Reading a Nanobody Interface on a DUF4325 Protein, One Mutation at a Time

The surface at stake is a patch of helices with two characters. One part is greasy, built from proline, tyrosine, alanine and leucine side chains; the other is polar, with serines, glutamates, a glutamine and a second tyrosine, and an arginine on a nearby loop. It belongs to a DUF4325 domain-containing protein from Alphaproteobacteria, and the sequence shown may be only one domain of it. The binder is a nanobody, a single antibody domain that reaches its target mainly through three loops, CDR1 to CDR3. Structures and outcomes alike are computed: models generated each interface, and a predicted score for that interface stands in for binding, which nobody has measured here.

Target sequence: MTEISIARDFSRTPGGRFRRHGPFSGEDFRERHLEGALVAALKSGEPIVIQFDGVAGLPSSFLEEAFGGLVRRHPNESVVRLLQFSATERALLPYVALAKQYVQEAAVSA
Starting nanobody: QVQLVESGGGSVQAGGSLRLSCAASGQTDSIYGMGWFRQAPGKEREGVAALSTRSGRTYYADSVKGRFTVSLDNAKNTVYLQMNSLKPEDTALYYCAALDAPPVFWDQPQFWDYWGQGTQVTVSA

This is the structural model for those sequences.
């Protein structure tokens, strides 16, 4: 309920930014998984944990649209506080760092 | 979906200058970052310079600061690298890269979505 696995719940090979660019886009992931999870998290106060393990690739535009886009659509402290990013695979730690940075950049620009 | 074509490479003596160009075509309205990487034989590809097409913010490797300047012509979707005071250690294959997200970790090649074929720069002592 509070954890979303990109690989298990969406795609091991996510696409780019928007649905018009192809399947498994950041827009698609945000709308299908993150928006509903945010509604639940705002009610419960429990974080949304995004699990990165198992993905074979993660375009930067996917991450920016999914997580930066969520912040832009909900410009308040709750989204930044409620999003947590998790990986145990060492190769995925740079993508966790990138997702965190896009969330922060979107929050400052809001 | 985005194609990048570099030009302007060549041979110069140390102390000389070159200007590289990289023209972007295709779905260019989504580009947020453009930049330059280089790879010398036996070395890993390294970030040289980059800019955000939206904010105009620029980024430079410490080894090229004060000598290289990255710039953008938005009307032509073309990024330039002005390379002055060239040194033999600048010898490398120079790649243009583009990214349809902000280039926040600009010097890490794995985060760049589109790449050109490269143009050779050779600096003789």
């Amino acid at each position: 309920m509070t954890e979303i696995s990109i690989a298990r719940d969406f795609s091991r090979t996510p696409g780019g930014r928007f649905r018009r660019h192809g399947p498994f886009s950041g827009e698609d992931f945000r709308e299908r998984h993150l928006e509903g999870a945010l509604v639940a998290a705002l009610k419960s106060g429990e974080p949304i944990v995004i699990q990165f393990d198992g993905v074979a690739g993660l375009p930067s535009s996917f991450l920016e649209e999914a997580f930066g886009g969520l912040v832009r659509r909900h410009p308040n402290e709750s989204v930044v506080r409620l999003l947590q990013f998790s990986a145990t695979e060492r190769a995925l730690l740079p993508y966790v760092a990138l997702a965190k940075q896009y969330v922060q950049e979107a929050a400052v620009s809001a | 979906q985005v194609q990048l074509v570099e030009s302007g490479g060549g041979s110069v003596q140390a102390g000389g200058s070159l200007r590289l160009s990289c023209a972007a075509s295709g779905q260019t309205d989504s580009i947020y970052g453009m930049g330059w990487f280089r790879q010398a034989p036996g070395k890993e590809r390294e970030g040289v310079a980059a800019l955000s097409t939206r904010s105009g913010r620029t980024y430079y490797a410490d080894s090229v600061k004060g000598r290289f300047t990255v710039s953008l012509d938005n009307a032509k979707n073309t990024v330039y690298l002005q390379m002055n005071s060239l040194k033999p250690e600048d010898t490398a294959l120079y790649y243009c890269a583009a990214l349809d997200a902000p280039p926040v970790f600009w010097d890490q090649p794995q985060f760049w979505d589109y790449w050109g074929q490269g143009t050779q720069v050779t600096v003789s002592a």

Residues are numbered sequentially along each chain, not by an antibody scheme. In the starting model, the binder's CDR3 does most of the work. Phe105 lies against the target's Ala97 and Leu98, while Phe111 covers Pro94, Tyr95 and Leu98 and makes a backbone hydrogen bond to Ser60. Val104 touches Gln101, Tyr102 and Glu105. Pro102 rests on Tyr102 and also hydrogen-bonds to it through its backbone. Ala101 sits among Ser60, Glu64 and Tyr102, and Asp100 hydrogen-bonds to Ser61 and, through its backbone, to Arg17. Each candidate below changes the running best, which at first is this starting design. A candidate that ranks better replaces it; any other is set aside.

What happens if two CDR3 residues change together, L99H and A101G? The pair ranks far worse. Leu99 only grazed the target's Ser60, but Ala101 was nestled against Ser60, Glu64 and Tyr102, and in the new model neither residue has a reliable placement. Glycine has no side chain to fill Ala101's spot, which may contribute, though the pair can't show which mutation does the harm.

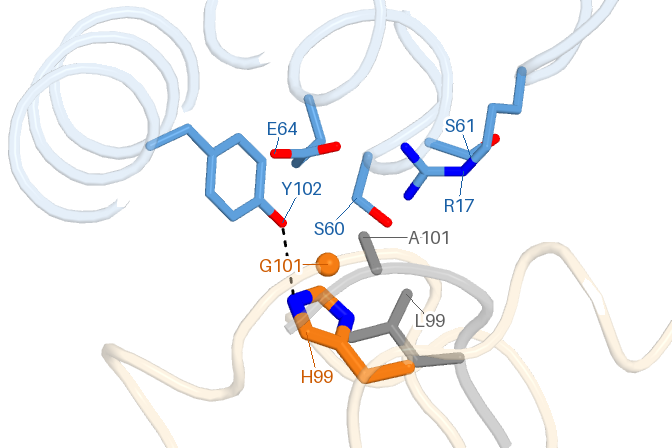
Close-up of L99H and A101G, with the old side chains gray, the new ones orange, and target residues Arg17, Ser60, Ser61, Glu64 and Tyr102 blue. Here and below, any dashes link polar atoms that lie close in one sampled model; a bond that most other predictions lack is treated as absent in the text.

How does the same Leu99 respond to a gentler mutation, L99V, on its own? It is predicted to be tolerated, ranking about level with the running best, which stays in place. Valine skims Ser60 just as leucine did. Both are nonpolar, and a side chain with so little contact probably has little to lose from being trimmed.

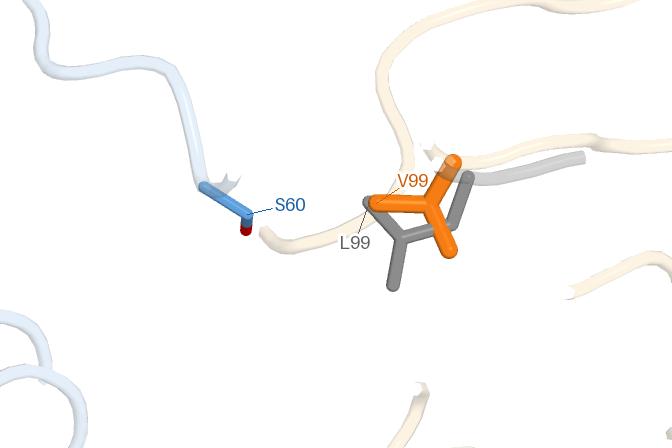
Close-up of L99V beside target residue Ser60.

Can a bulkier residue near the polar end of the patch help, in a candidate that joins V104W with D113N? The calculation strongly disfavors it, far below the running best. Val104 had been resting on the target's Gln101, Tyr102 and Glu105, and Asp113 lay at the edge of Pro59, Ser60 and Ser61. Both new residues lose any trustworthy position. Tryptophan is much larger than valine and may not fit that space, but the loss of aspartate's charge came along with it, so the blame stays shared.

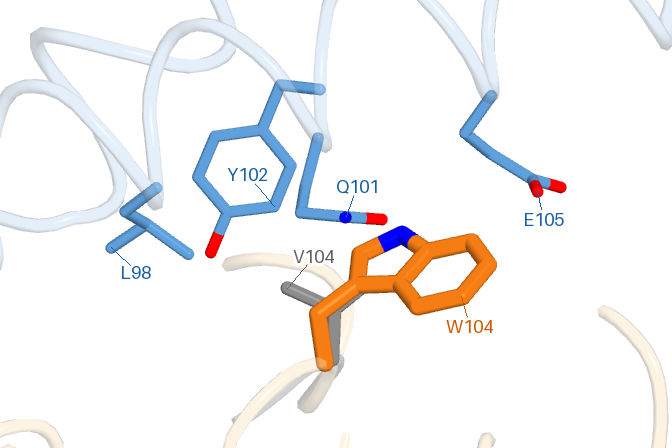
Close-up of V104W with target residues Leu98, Gln101, Tyr102 and Glu105.

Now to CDR1, where Tyr32 brushes the target's Arg17: what does Y32R do? The candidate ranks worse. The slight contact with Arg17 disappears, and no lasting one replaces it. Arginine facing arginine puts two positive charges near each other, and their repulsion is a likely reason.

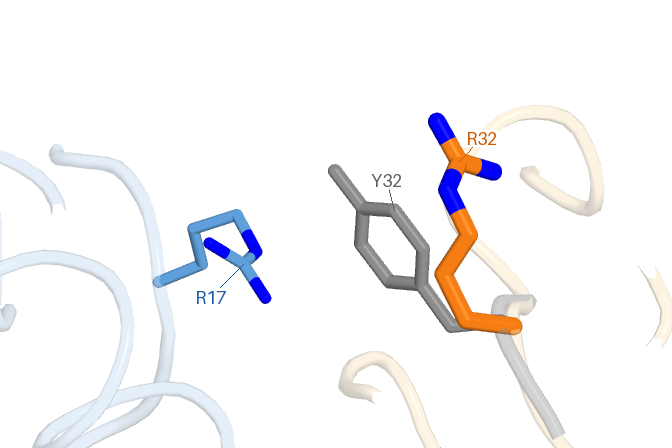
Close-up of Y32R with target residue Arg17.

Would a different nonpolar residue serve in place of Pro102, as in P102L? This mutation is predicted to be severely damaging. Proline had both its backbone hydrogen bond and its side-chain contact with the target's Tyr102; leucine has no dependable pose at all. Leucine is greasy too, so what is missing may be proline's rigid ring, which limits how the loop can bend.

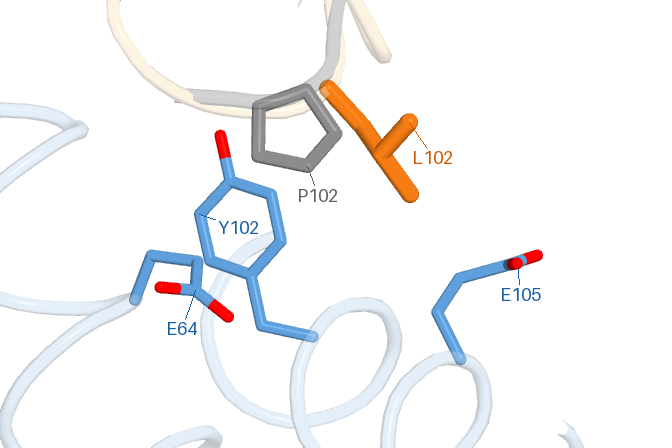
Close-up of P102L with target residues Glu64, Tyr102 and Glu105.

What if CDR1 and CDR3 change at once, with Y32E and Q110L? The candidate ranks better and becomes the running best. Glu32 still only skims the target's Arg17, but its negative charge now faces a positive one. Leu110 lies firmly against Pro94 and Tyr95, where Gln110 made only light contact, and Phe105 additionally reaches Gln101. Swapping a polar side chain for a greasy one on a greasy surface is a plausible source of the gain, yet the two mutations were never separated.

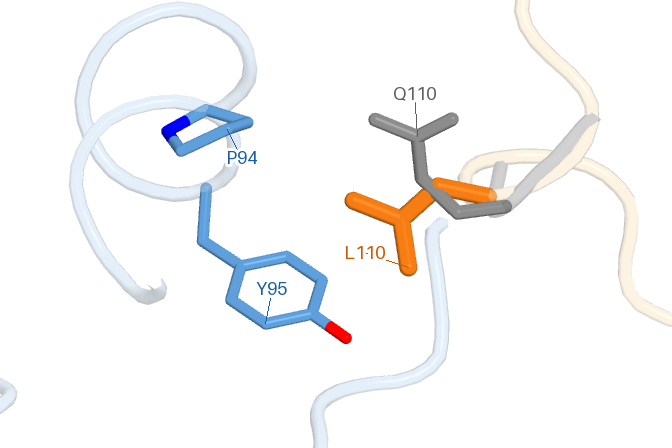
Close-up of Q110L with target residues Pro94 and Tyr95.

With those two mutations in place, does Pro102 accept a smaller branched residue, P102V? The modelled interaction gets weaker. Valine keeps the backbone hydrogen bond to the target's Tyr102 but gives up the side-chain packing on it. That lost packing is the likeliest cost, since the hydrogen bond survives.

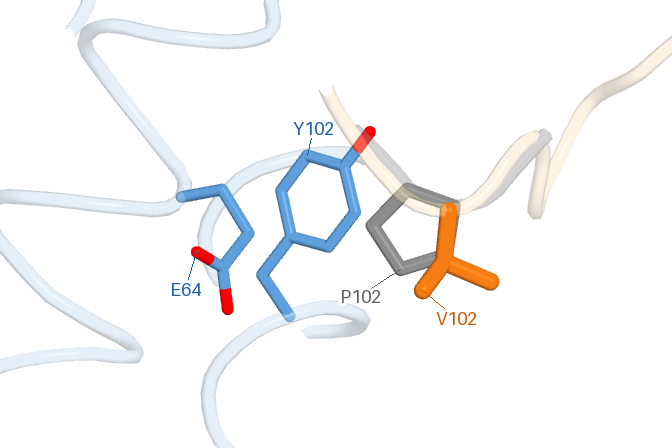
Close-up of P102V with target residues Glu64 and Tyr102.

Is the acid at position 100 needed, or will a small polar residue do, as in D100S? This candidate scores below the running best. The backbone hydrogen bond to the target's Arg17 is the same before and after, so the listed contacts don't show the loss. What does change is charge: serine is neutral, and the pull between a negative side chain and the nearby arginine may be what goes missing.

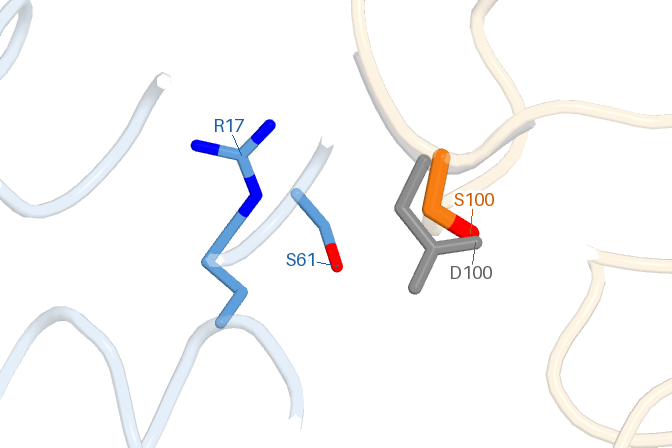
Close-up of D100S with target residues Arg17 and Ser61.

Next door, does adding a single hydroxyl to Ala101, through A101S, give the polar surface something to hold? The mutation is heavily disfavored by the calculation. Ser101 does gain a hydrogen bond to the target's Arg17 and still touches Glu64 and Tyr102, but it no longer packs on Ser60. The new bond evidently doesn't pay for the change, perhaps because the hydroxyl is a poor fit where a small nonpolar group had been snug.

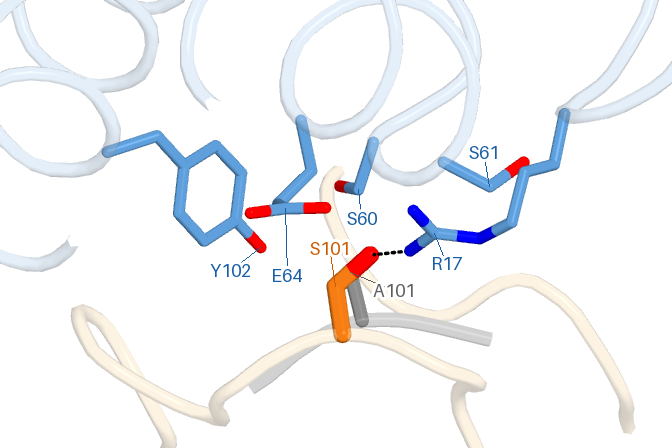
Close-up of A101S with target residues Arg17, Ser60, Ser61, Glu64 and Tyr102.

What if position 100 keeps its charge but gains length, with D100E? It is predicted to be advantageous, and Glu100 joins Glu32 and Leu110 in the running best. The backbone hydrogen bond to Arg17 persists, while the binder's Asp113 loses a hydrogen bond to the backbone of Ser60. Keeping a negative charge near Arg17 fits the result, but nothing in the contacts says why glutamate should outrank aspartate.

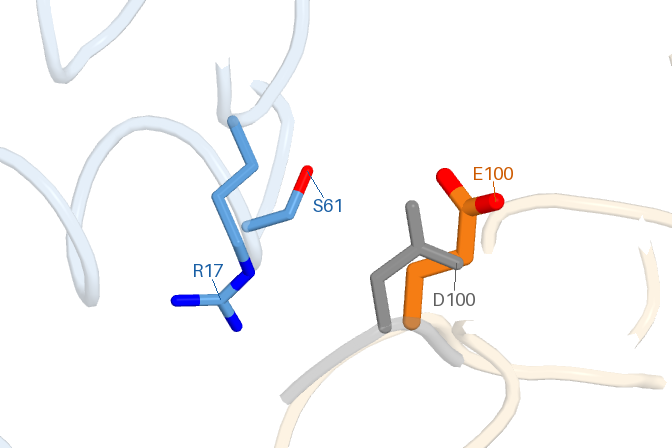
Close-up of D100E with target residues Arg17 and Ser61.

How does the greasy center respond when F105I is combined with D113Y? The pair ranks far worse. Ile105 keeps the target's Ala97 and Leu98 but lets go of Gln101, and Tyr113 loses the light touch that Asp113 had on Pro59 and Ser60. An aromatic ring has replaced a small acid at one site while a ring has been removed at the other, so this candidate alone can't say which mutation matters.

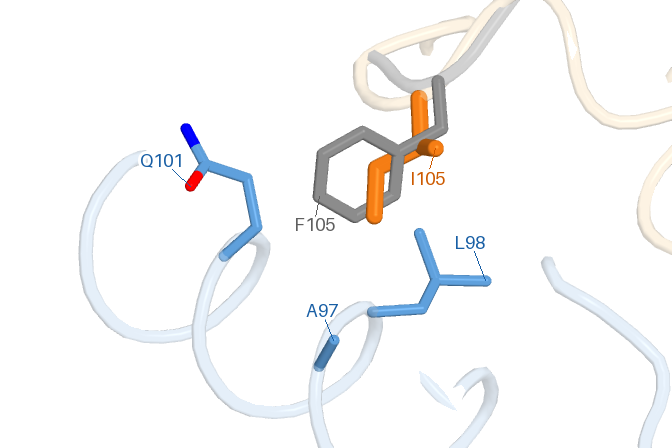
Close-up of F105I with target residues Ala97, Leu98 and Gln101.

Does P102V fare differently now that Glu100 sits two positions before it? It ranks far worse, a heavier penalty than the same mutation drew before. The contact change is identical: the backbone hydrogen bond to the target's Tyr102 stays and the packing goes. Losing that packing again fits the direction of the result, but the contacts don't explain the greater size.

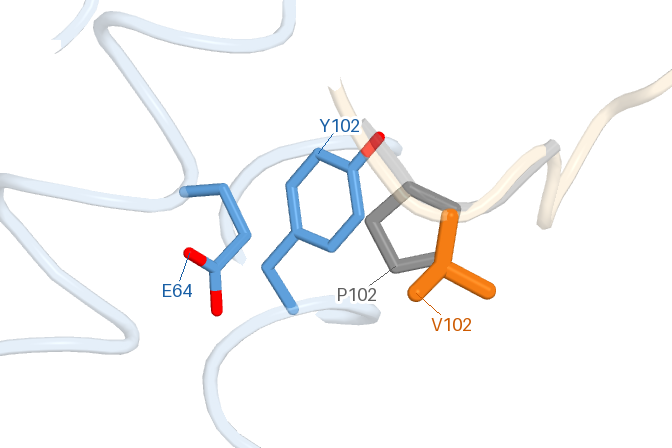
Close-up of P102V, made in the later design, with target residues Glu64 and Tyr102.

Could more aromatic surface help, with tryptophan at two places, L99W and F111W? The calculation puts this candidate far below the running best. Phe111 had been covering the target's Pro94, Tyr95 and Leu98 while its backbone bonded to Ser60, and the model can't place either tryptophan with confidence. Extra bulk may simply not fit, though the pair leaves open which one is at fault.

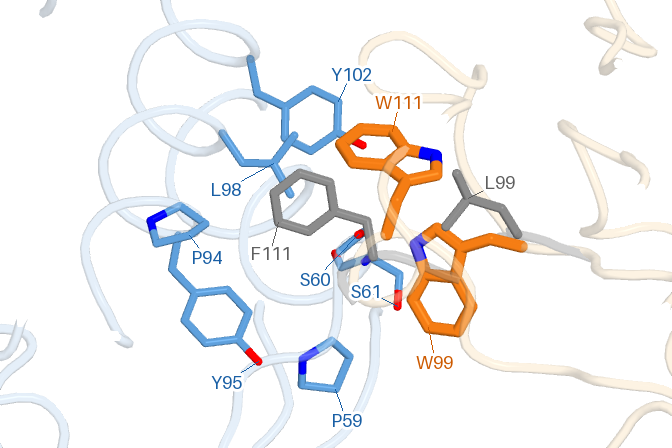
Close-up of L99W and F111W, laid onto the earlier design's pose, with target residues Pro59, Ser60, Ser61, Pro94, Tyr95, Leu98 and Tyr102.

What does F105I do by itself? Alone, it ranks better, and it enters the running best. Ile105 rests on the target's Ala97, Leu98 and Gln101, just as Phe105 did, and Ala101 now also packs on Ser61. Isoleucine is still greasy, which suits Ala97 and Leu98, though its edge over phenylalanine isn't obvious from the contacts. The result also sheds light on the earlier pair: the same F105I failed there only in the company of D113Y, so the tyrosine looks like the damaging partner.

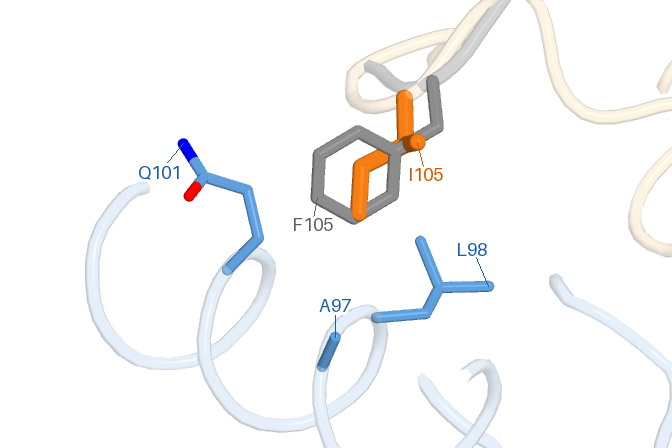
Close-up of F105I, made alone, with target residues Ala97, Leu98 and Gln101.

What comes of S30P in CDR1 together with D113E in CDR3? The candidate scores below the running best, despite a longer list of polar contacts. Glu113 hydrogen-bonds to the target's Ser60 and Ser61, and the binder's Asp29 gains a salt bridge with Arg20, a hydrogen bond to His21 and packing on Phe18. Against that, Pro30 loses Ser30's faint touch on His21, and Ala101 no longer packs on Ser60 or Ser61. That lost packing may outweigh the gains, but neither mutation can be singled out.

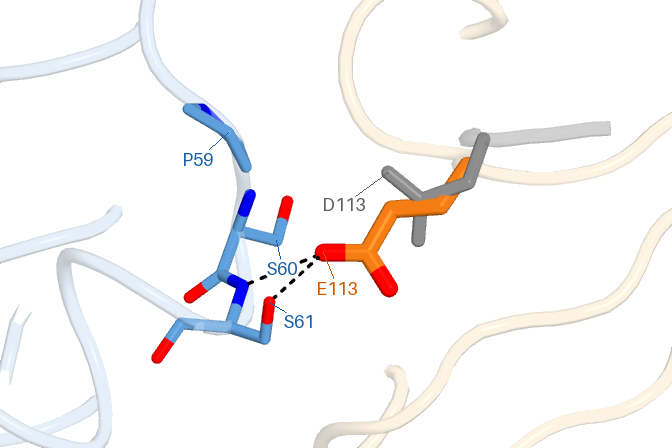
Close-up of D113E with target residues Pro59, Ser60 and Ser61.

Is there room for a large ring at Ala101, in a candidate pairing A101W with I105F? It ranks far worse, and neither new residue holds a believable position. Ala101 had been packed on the target's Ser60 and Ser61, and Ile105 on Ala97, Leu98 and Gln101. Since I105F merely restores the residue of the previous running best, which was modelled well, suspicion falls on tryptophan, probably too big for a spot that alanine fills.

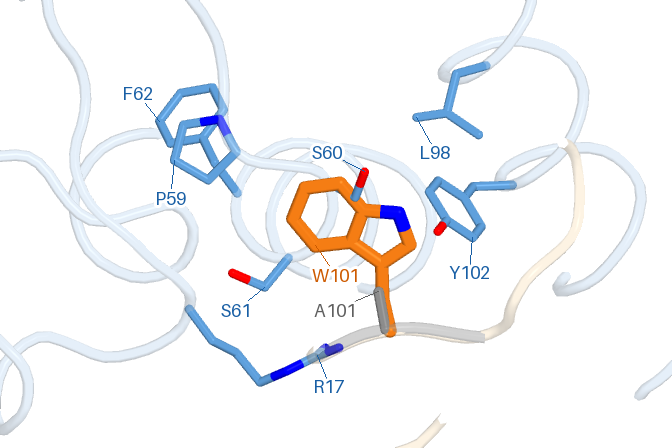
Close-up of A101W, laid onto the earlier design's pose, with target residues Arg17, Pro59, Ser60, Ser61, Phe62, Leu98 and Tyr102.

How much does the side chain at position 110 contribute, if L110G removes it? The modelled interaction becomes far weaker. Leu110 had been lying on the target's Pro94 and Tyr95, and glycine touches neither in any lasting way. Losing a greasy side chain from a greasy surface is a sufficient explanation.

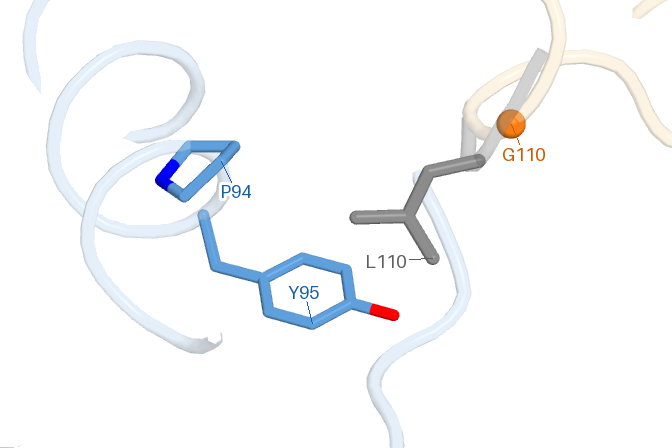
Close-up of L110G with target residues Pro94 and Tyr95.

Would an aromatic residue do as well there, with L110Y? This mutation, too, is predicted to be severely damaging. Tyr110 still packs on the target's Tyr95 but loses Pro94, and Ala101 lets go of Ser61. Tyrosine is bulkier than leucine and carries a polar hydroxyl, either of which could spoil the fit.

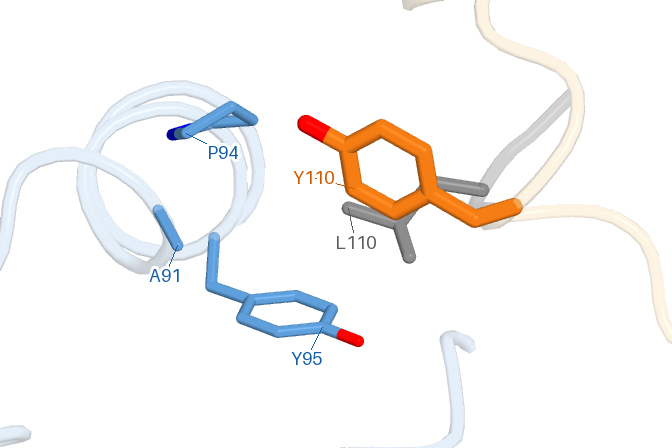
Close-up of L110Y with target residues Ala91, Pro94 and Tyr95.

Can new hydrogen bonds be added at two points, through L99R and V104T? The candidate ranks far worse, although on paper its contacts improve. Arg99 hydrogen-bonds to the target's Tyr102, and Thr104 keeps Gln101, Tyr102 and Glu105, adds Leu98, and hydrogen-bonds to Glu105. The contacts don't explain the drop, and the two mutations can't be told apart.

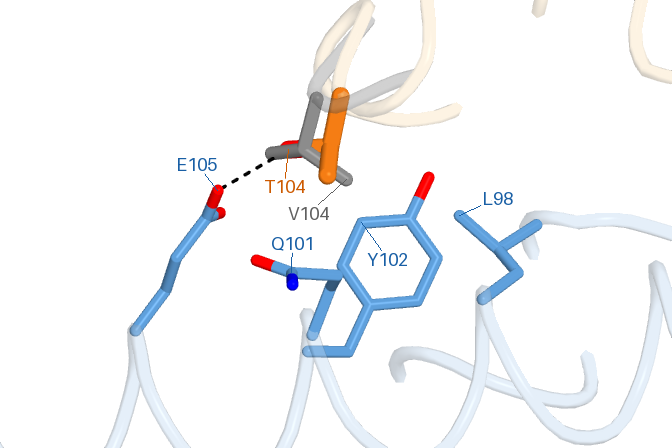
Close-up of V104T with target residues Leu98, Gln101, Tyr102 and Glu105.

The best design overall is therefore the one carrying Y32E, D100E, F105I and Q110L. It ranks far better than the starting nanobody, and its predicted interface is a confident one. In that final model Glu32 forms a salt bridge with the target's Arg17.

Final nanobody: QVQLVESGGGSVQAGGSLRLSCAASGQTDSIEGMGWFRQAPGKEREGVAALSTRSGRTYYADSVKGRFTVSLDNAKNTVYLQMNSLKPEDTALYYCAALEAPPVIWDQPLFWDYWGQGTQVTVSA

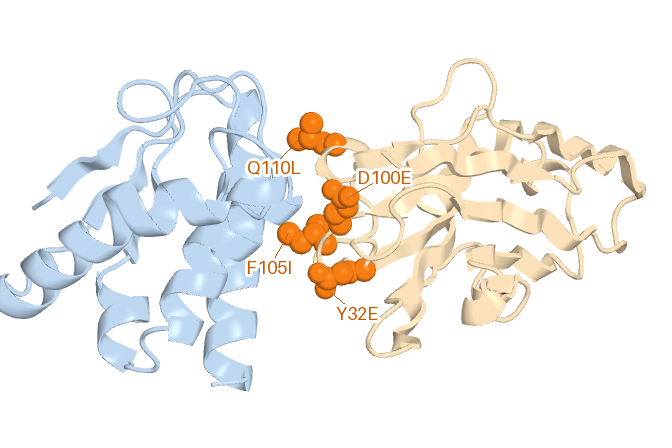
The whole final complex, with the target pale blue, the binder pale orange, and the side chains that differ from the start shown as orange spheres.

Taken together, the predictions favor a binder that matches the patch's two characters. Against the target's Pro94, Tyr95, Ala97 and Leu98, they favor greasy side chains of the right size: isoleucine at 105, leucine at 110, and the original phenylalanine at 111. At 110, both glycine and tyrosine are heavily penalized; at 111, tryptophan was tried only beside another mutation, so its failure there is less certain.

Near Arg17, the predictions favor negative charge. Arginine at 32 and serine at 100 both rank worse, while glutamate at 100 ranks better. Glutamate at 32 arrived together with Leu110, so its own share is unknown.

Where CDR3 meets Ser60, Ser61 and Tyr102, they favor a compact, exact fit. Alanine at 101 outranks serine, and the candidates with glycine or tryptophan there also fail, though each had a partner mutation. Proline at 102 outranks leucine and valine, and keeping its backbone hydrogen bond isn't enough once its packing on Tyr102 is gone. Valine at 104 is the safest choice seen, since tryptophan and threonine appear only in failing pairs.

Position 99 has little contact and tolerates valine, but histidine, tryptophan and arginine all occur in failing pairs. At 113, aspartate is best left alone: tyrosine looks damaging, and asparagine and glutamate came only in pairs that ranked worse. The broader caution is that extra hydrogen bonds don't guarantee a better prediction here. Several candidates gained them and still fell behind, so a new polar contact is worth little if it disturbs packing that already fits.